# Side-chain chemistry at an antibody interface with a YdhG-like protein

How can one binder suit both a patch of aromatic rings and a loop rich in glycine and positive charge? Rings generally favor broad nonpolar contact, whereas exposed backbone and charged groups need well-placed polar partners. This site on a YdhG-like domain-containing protein from Propionibacteriaceae posed both problems to an antibody Fv. Every structure and outcome here was computed, and none was measured.

Target sequence: MAENKPQTVDEYVESVPAASREHFDELRRLARESLPAATEVLGYGILGYQVPGRKGRAYISGWRDHVAIYPIPGDDELAAELAPFQRGKGTLWFTLTEPLPAELIRRTLRALLG

Starting design: VH: QVQLQESGPGLVKPSETLSLTCTVSGFVFIVAWNHWVRQAPGKGLEWLGVIDHIFKTSYNTPFTSRLTISVDTSKNQFSLKLSSVTAADTAVYYCARTDPEGDTHWGQGTLVTVSS VL: EIVLTQSPDFQSVTPKEKVTITCRASQSVYENLHWYQQKPDQSPKLLIKHATTLASGIPSRFSGSGSGTDFTLTINSLEAEDAATYYCQQDFSSVVTFGQGTKLEIK

A model of the two together, with the target as the first chain:
């Protein structure tokens, strides 16, 4: 059982580690800009995006040494461009020591839910 | 501290299904990658597959037709079923869990022998 | 499938020597290369994550370097307790693979 699970989006956002704060806030801004029809929701103890009338979700998260997007989009060309950031089958992993690839992330989020 | 423990039968007959369960405790992150890895006697590590926190699976190519990994979130368990086993499937089976910070925790391993 | 080839397969080493183990990937895995130590009858233990980052609780005599296709695990001043088999592992692709292992013995 995950006992540190936040109960609201605001609780999750406040729990994001200080080290990833700037990258996470930028990722959240990109998500809001890329998905203007989406609602922020809590899922799996992290921040999710859901568009009314659509079944899928996208998730973003902040950790001590990276920020992440879940899942990986199904578009083969986009997935190939995202390969350097891939971890396993479901995670896009972005180091805190590099700027976020903003245009690639916008394309990713739009492909997931746009 | 995250702890993993494998459980299941240590002896399986040829052609039957090997079934193992990994019980996970002490984790902080729901987001995770839950792996099965095996090691035949005297051999190296062989990755079998993974199931993540959104129930997506990936299997090592030789096992795609025989392997199923599943999760029971109510029990904090994930499981392996390997069908149609032969003596070549005799190995120590490990479960492992990778968290979002890149740390991986392993069970102690359980020997499964495939023998008549 | 991404093949990881380690070198050497086996090395006999005296204490206090520097040990270098290499891992070559058949295609770029970027920084998604990890090193494990496995002692006889024990589970693997993570030493280095993401090519260069020392895992929690691992002594500083262990270090990792490299990116892309060529990676190195270094043990500065080998200790007797370091006798073990060492594996590299990549999780860049959806199919995870391990190297074949490098066995270190103390001479």
């Amino acid at each position: 059982m995950a006992e540190n699970k936040p109960q609201t989006v605001d609780e999750y956002v406040e729990s994001v580690p200080a080290a990833s704060r700037e990258h996470f806030d930028e990722l959240r801004r990109l998500a809001r800009e890329s998905l203007p029809a989406a609602t922020e929701v809590l899922g799996y103890g992290i921040l999710g995006y859901q568009v009314p009338g659509r079944k899928g979700r996208a998730y973003i998260s902040g950790w001590r040494d990276h920020v992440a997007i879940y899942p990986i989009p199904g578009d083969d060309e986009l997935a190939a461009e995202l390969a350097p950031f891939q971890r396993g089958k479901g995670t896009l992993w972005f180091t805190l020591t590099e700027p976020l690839p903003a245009e690639l992330i916008r394309r990713t989020l739009r492909a997931l839910l746009g | 501290q995250v702890q993993l423990q494998e459980s299941g039968p240590g002896l399986v007959k040829p052609s039957e299904t090997l079934s193992l369960t990994c019980t996970v405790s002490g984790f902080v992150f729901i987001v995770a990658w839950n792996h099965w890895v095996r090691q035949a006697p005297g051999k190296g590590l062989e990755w079998l597959g993974v199931i993540d926190h959104i129930f997506k699976t990936s299997y090592n190519t030789p096992f795609t037709s025989r392997l199923t990994i599943s999760v029971d979130t109510s029990k904090n368990q994930f499981s392996l079923k390997l069908s149609s086993v032969t003596a070549a499937d005799t190995a120590v089976y490990y479960c492992a869990r990778t968290d979002p910070e890149g740390d991986t925790h392993w069970g102690q391993g359980t020997l499964v022998t495939v023998s008549s | 499938e991404i093949v990881l080839t380690q070198s050497p397969d086996f090395q006999s080493v005296t204490p206090k020597e520097k040990v270098t183990i290499t891992c070559r990937a058949s295609q770029s895995v970027y920084e998604n290369l990890h090193w494990y130590q496995q002692k006889p009858d024990q589970s693997p233990k993570l030493l280095i994550k993401h090519a260069t980052t020392l895992a929690s609780g691992i002594p500083s005599r262990f270090s990792g370097s490299g990116s892309g296709t060529d990676f190195t695990l270094t043990i500065n001043s080998l200790e007797a307790e370091d006798a073990a088999t060492y594996y590299c592992q990549q999780d860049f692709s959806s199919v995870v693979t391990f190297g074949q292992g490098t066995k270190l013995e103390i001479k």

HC and LC mark the binder's heavy and light chains, each numbered sequentially. Every design was compared with the best one so far, called the working design.

## Design 1: LC Y30F

LC Y30 rested against target P84. The predicted effect of LC Y30F on target engagement was negligible, and tyrosine stayed. Phenylalanine made the same contact, suggesting that the hydroxyl added little.

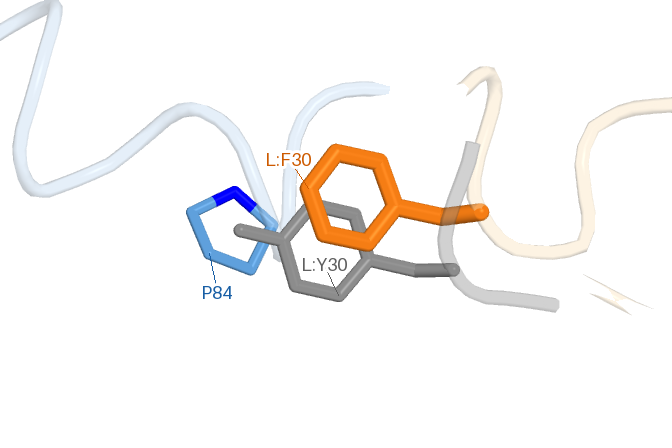
LC Y30F beside target P84, with the old side chain gray, the new one orange and target residues blue. Dashes in these pictures mark polar contacts in a single prediction; the text follows the consensus of the predictions, so the two can differ.

## Design 2: HC P100E

HC P100 lay against target W63, and its backbone hydrogen-bonded to target H66. The HC P100E variant's modelled affinity seemed higher, and it became the working design.

Glutamate kept the target W63 contact but not the backbone bond. Elsewhere, HC W33 reached target G90, while HC F29 left target W63. These shifts did not clearly explain the gain, although removing proline may have let the loop settle differently.

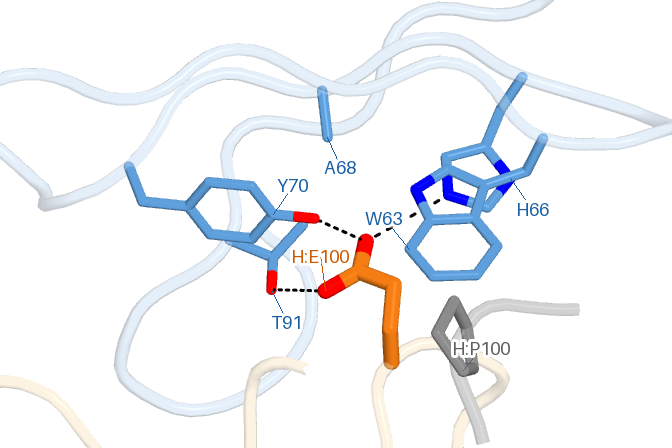
HC P100E with target W63, H66 and Y70.

## Design 3: LC Y30E and LC D91S

LC Y30 touched target A83 and P84, while LC D91 met target G88 and shared a backbone hydrogen bond with target K89. In the double variant, the predicted interaction was greatly weakened, and both mutations were dropped.

No reliable binding arrangement emerged. Losing the ring, or the carboxylate near a basic loop, could have been responsible.

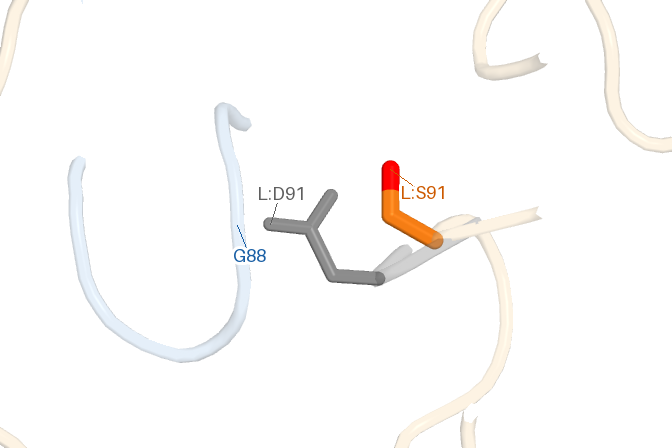
LC D91S beside target G88.

## Design 4: LC F92L

LC F92 contacted target A83 and Q86, with a backbone hydrogen bond to the latter. By the prediction, LC F92L probably left the binder holding less tightly, so phenylalanine remained. The new contacts were uncertain, but leucine may have fitted this surface less well than a flat ring.

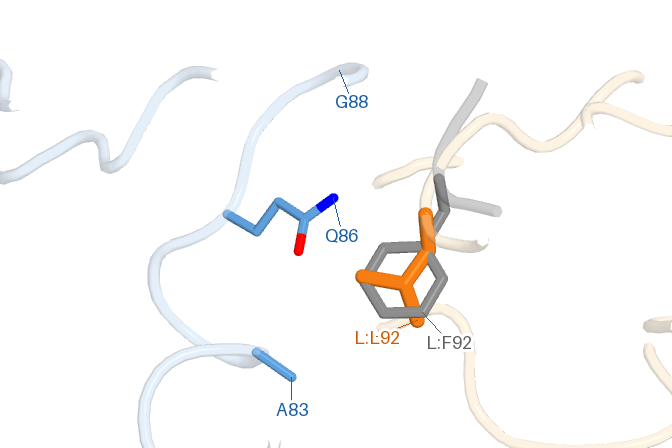
LC F92L with target A83, Q86 and G88.

## Design 5: HC F29T

HC F29 now leaned on target K5. Following HC F29T, the complex showed essentially unchanged computed binding, and the mutation was not kept.

Threonine found no lasting partner, but HC F27 met target A2 and HC E100 hydrogen-bonded to target W63. Either the ring mattered little or these contacts compensated.

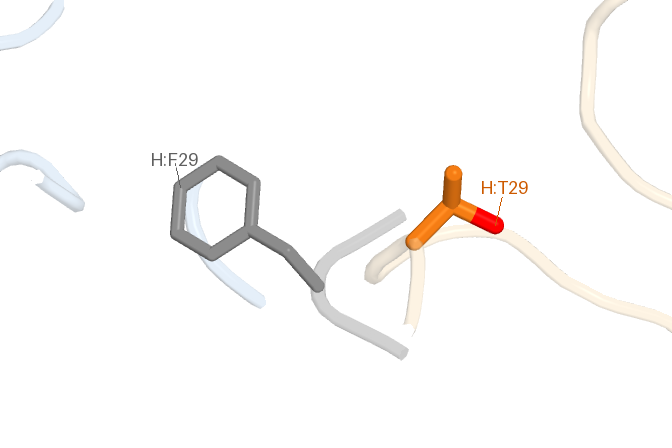
HC F29T, with the earlier binder superimposed on the new pose.

## Design 6: LC F92Y

This mutation added a hydroxyl to the ring lying against target A83 and Q86. In the LC F92Y variant, predicted binding was far weaker than in the working design, which stood.

The variant could not be placed with confidence. Taken with the leucine result, this suggested a need for phenylalanine's shape, with little tolerance for extra length or polarity.

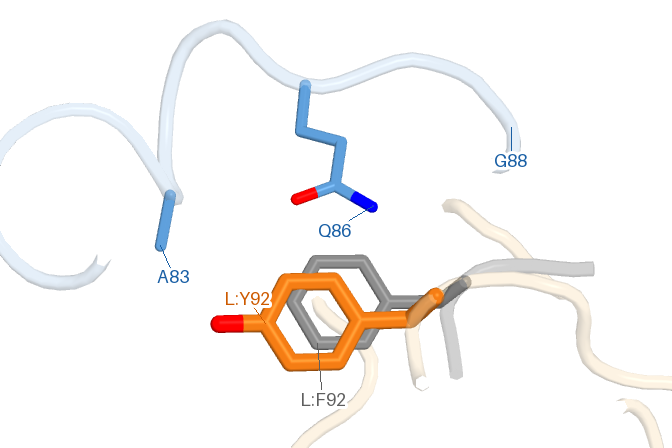
LC F92Y with target A83, Q86 and G88.

## Design 7: LC N32Y

LC N32 hydrogen-bonded to the backbone of target Q86 and G88 and touched target R87. The computed effect of LC N32Y was a large reduction in engagement, and asparagine was retained. No dependable structure resulted, but a bulky ring presumably could not reproduce the small amide's bonds.

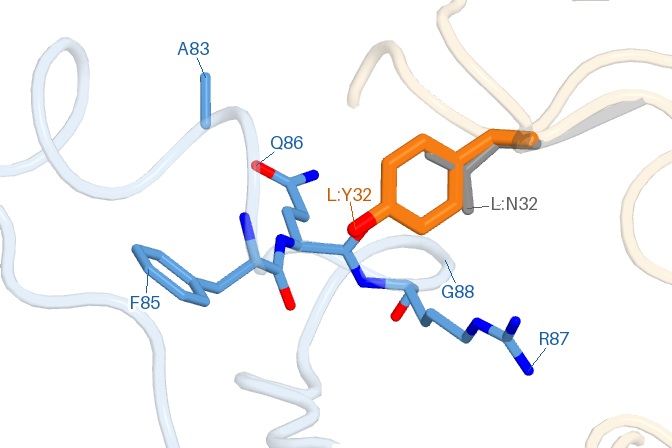
LC N32Y overlaid on the earlier pose, near target Q86, R87 and G88.

## Design 8: LC N32D and LC F92M

LC N32 bonded to the target loop's backbone, and LC F92 lay against target A83 and Q86. With both mutated, modelled affinity appeared far lower, and the pair was discarded.

The geometry was unresolved. Aspartate lacks asparagine's hydrogen-bond donor and methionine lacks a ring, so either mutation could have contributed.

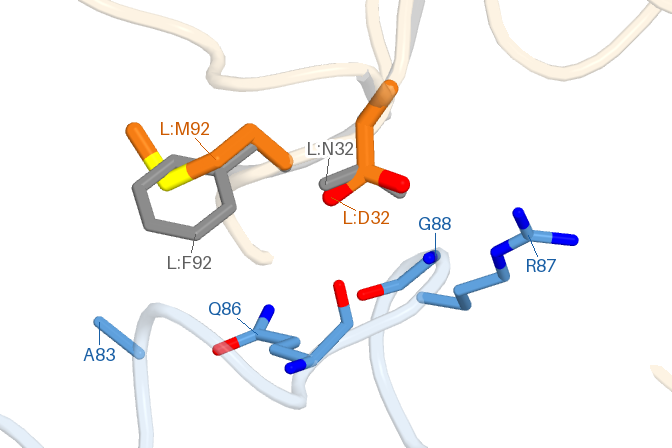
LC N32D and LC F92M overlaid on the earlier pose, near target A83, Q86, R87 and G88.

## Design 9: HC H53F

HC H53 touched target Y44 and hydrogen-bonded to it through the backbone. In the HC H53F variant, the predicted interaction was greatly strengthened, and the mutation joined HC P100E in the working design.

Phenylalanine lost that bond but nestled among target Y44, I46 and Y70. HC F29 and V31 also gained contact with target W63, and HC W47 with target K89. A larger, less polar ring probably suited the hydrophobic patch better than imidazole did.

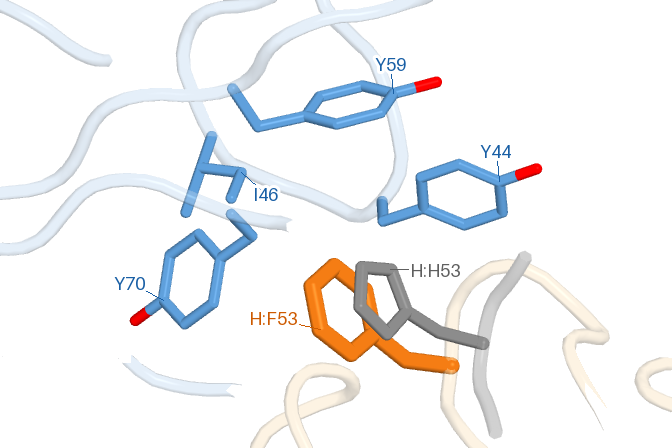
HC H53F with target Y44, I46, Y59 and Y70.

## Design 10: HC W33E

HC W33 sat against target Y70 and G90. HC W33E probably left modelled binding about as tight, and tryptophan stayed.

Glutamate instead contacted target G88 and K89, hydrogen-bonding to the latter's backbone. Among other shifts, LC N32 lost its bond to target G88 and HC E100 lost one to target T91. Gains and losses may have cancelled.

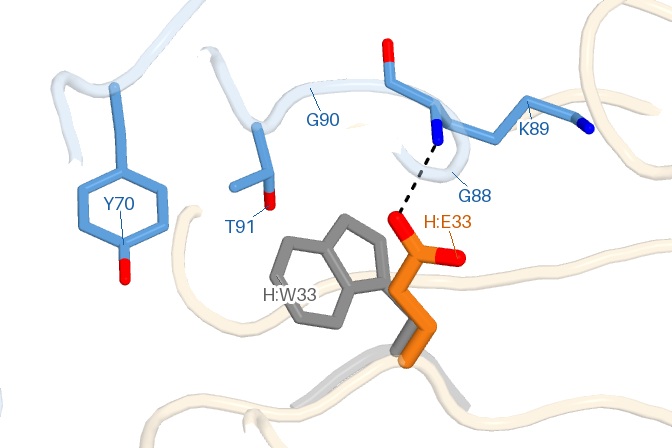
HC W33E with target Y70, G88, K89 and G90.

## Design 11: HC E100I and LC H50Q

In the working design, HC E100 now touched target W63, H66 and Y70 and hydrogen-bonded to target H66, Y70 and T91. LC H50 lay against target R87. Following both mutations, the complex showed impaired predicted binding, and neither was kept.

Glutamine preserved the target R87 contact. Isoleucine still met target W63 and Y70 but made none of glutamate's hydrogen bonds, and HC F29, I30 and V31 lost contacts. The missing bonds were a plausible cause, though neither mutation was tested alone.

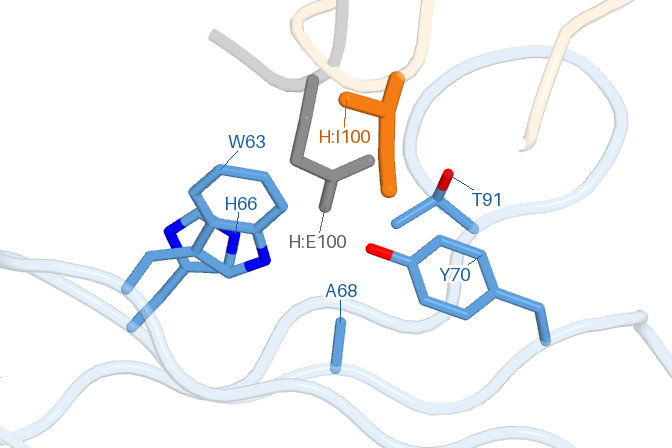
HC E100I with target W63, H66, Y70 and T91.

## Design 12: HC F27T and HC E100I

HC F27 only grazed target M1 and A2, whereas HC E100 bonded to target H66, Y70 and T91. In this variant, computed binding was weaker than in the working design, which was retained.

Threonine had no stable contact, and isoleucine again gave up the hydrogen bonds. Two setbacks sharing HC E100I pointed to the carboxylate's importance without proving it.

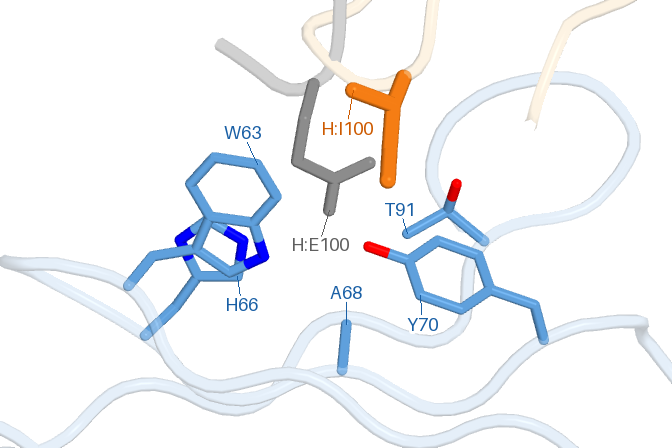
HC E100I with target W63, H66, A68, Y70 and T91.

## Design 13: HC I54L and LC V96D

HC I54 contacted target Y44, Y59 and P71, and LC V96 touched target K89. The pair's predicted effect was improved engagement, and both entered the working design.

Leucine kept the same partners, while aspartate formed a salt bridge with target K89. HC E101 also paired with target R64, although HC E100 lost its bond to target T91. Charge pairing offered a likely explanation, but a better leucine fit could not be excluded.

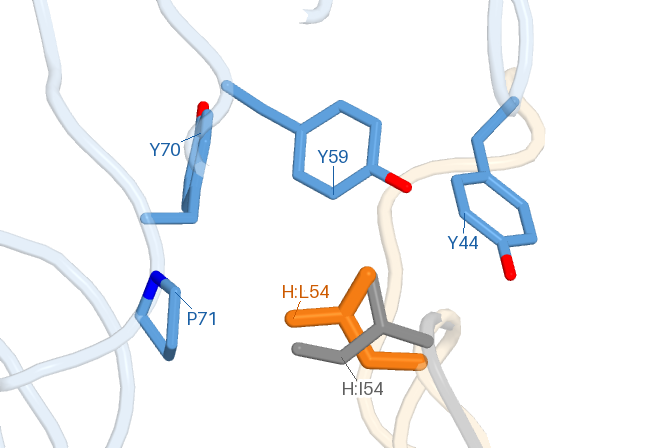
HC I54L with target Y44, Y59, Y70 and P71.

## Design 14: HC W33Q and HC E101D

HC W33 met target Y70 and G90, and HC E101 formed the salt bridge with target R64. The variant's modelled affinity seemed about the same, so neither mutation was adopted.

Glutamine merely brushed target T91, and aspartate lost the bridge and sat near the like-charged target D65. New contacts, including HC F53 with target I46, may have offset these costs.

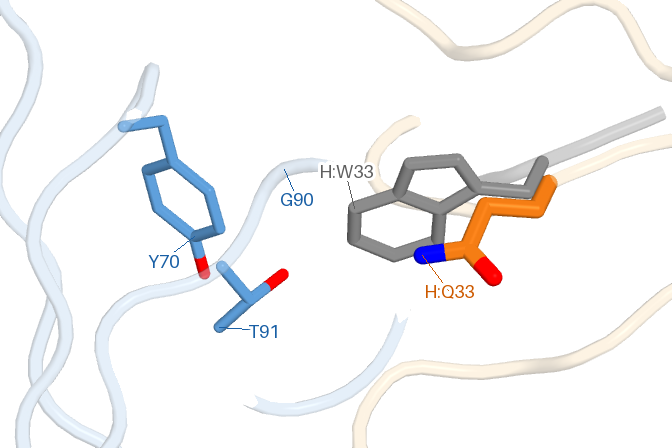
HC W33Q with target Y70, G90 and T91.

## Design 15: LC Y30T

LC Y30 rested on target A83 and P84. In the LC Y30T variant, the predicted interaction was roughly preserved, and tyrosine remained. Threonine only skimmed target A83, while LC N32 gained contact with target R87. The ring thus appeared dispensable.

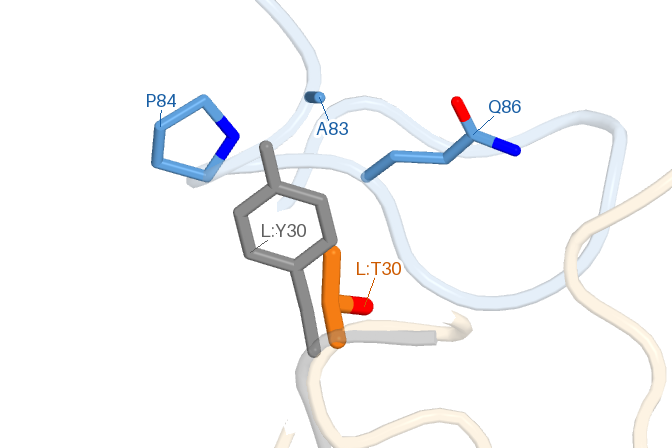
LC Y30T with target A83, P84 and Q86.

## The final design and the target's preferences

Design 13 was the best overall, carrying HC H53F, HC I54L, HC P100E and LC V96D. Its predicted binding was far better than the starting design's, and its interface was confidently modelled.

Final sequence: VH: QVQLQESGPGLVKPSETLSLTCTVSGFVFIVAWNHWVRQAPGKGLEWLGVIDFLFKTSYNTPFTSRLTISVDTSKNQFSLKLSSVTAADTAVYYCARTDEEGDTHWGQGTLVTVSS VL: EIVLTQSPDFQSVTPKEKVTITCRASQSVYENLHWYQQKPDQSPKLLIKHATTLASGIPSRFSGSGSGTDFTLTINSLEAEDAATYYCQQDFSSVDTFGQGTKLEIK

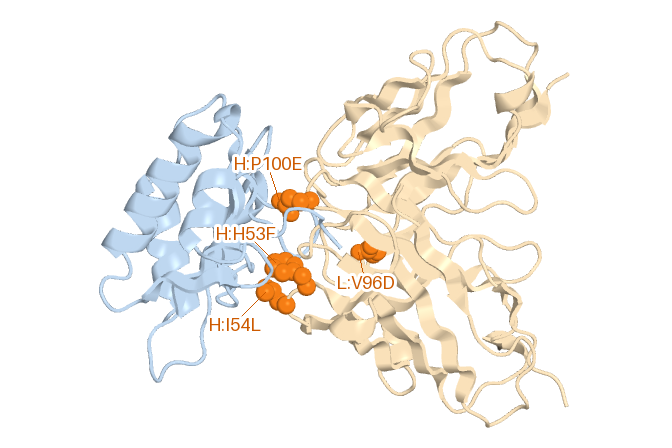
The final complex, with the target pale blue, the binder pale orange and side chains that differ from the start as orange spheres.

At the target's aromatic patch, the predictions favored phenylalanine at HC 53 against target Y44 and Y70, with an aliphatic neighbor at HC 54. They also favored glutamate at HC 100, within hydrogen-bonding reach of target H66 and Y70. Along the target's loop, they favored a small amide at LC 32, phenylalanine at LC 92 and, tested only alongside HC I54L, aspartate at LC 96 facing target K89.

HC 29, HC 33, HC 101 and LC 30 tolerated some substitution. The predictions argued against tyrosine at LC 32 and leucine or tyrosine at LC 92. On the weaker evidence of paired mutations, they also disfavored isoleucine at HC 100, LC Y30E with D91S, and LC N32D with F92M.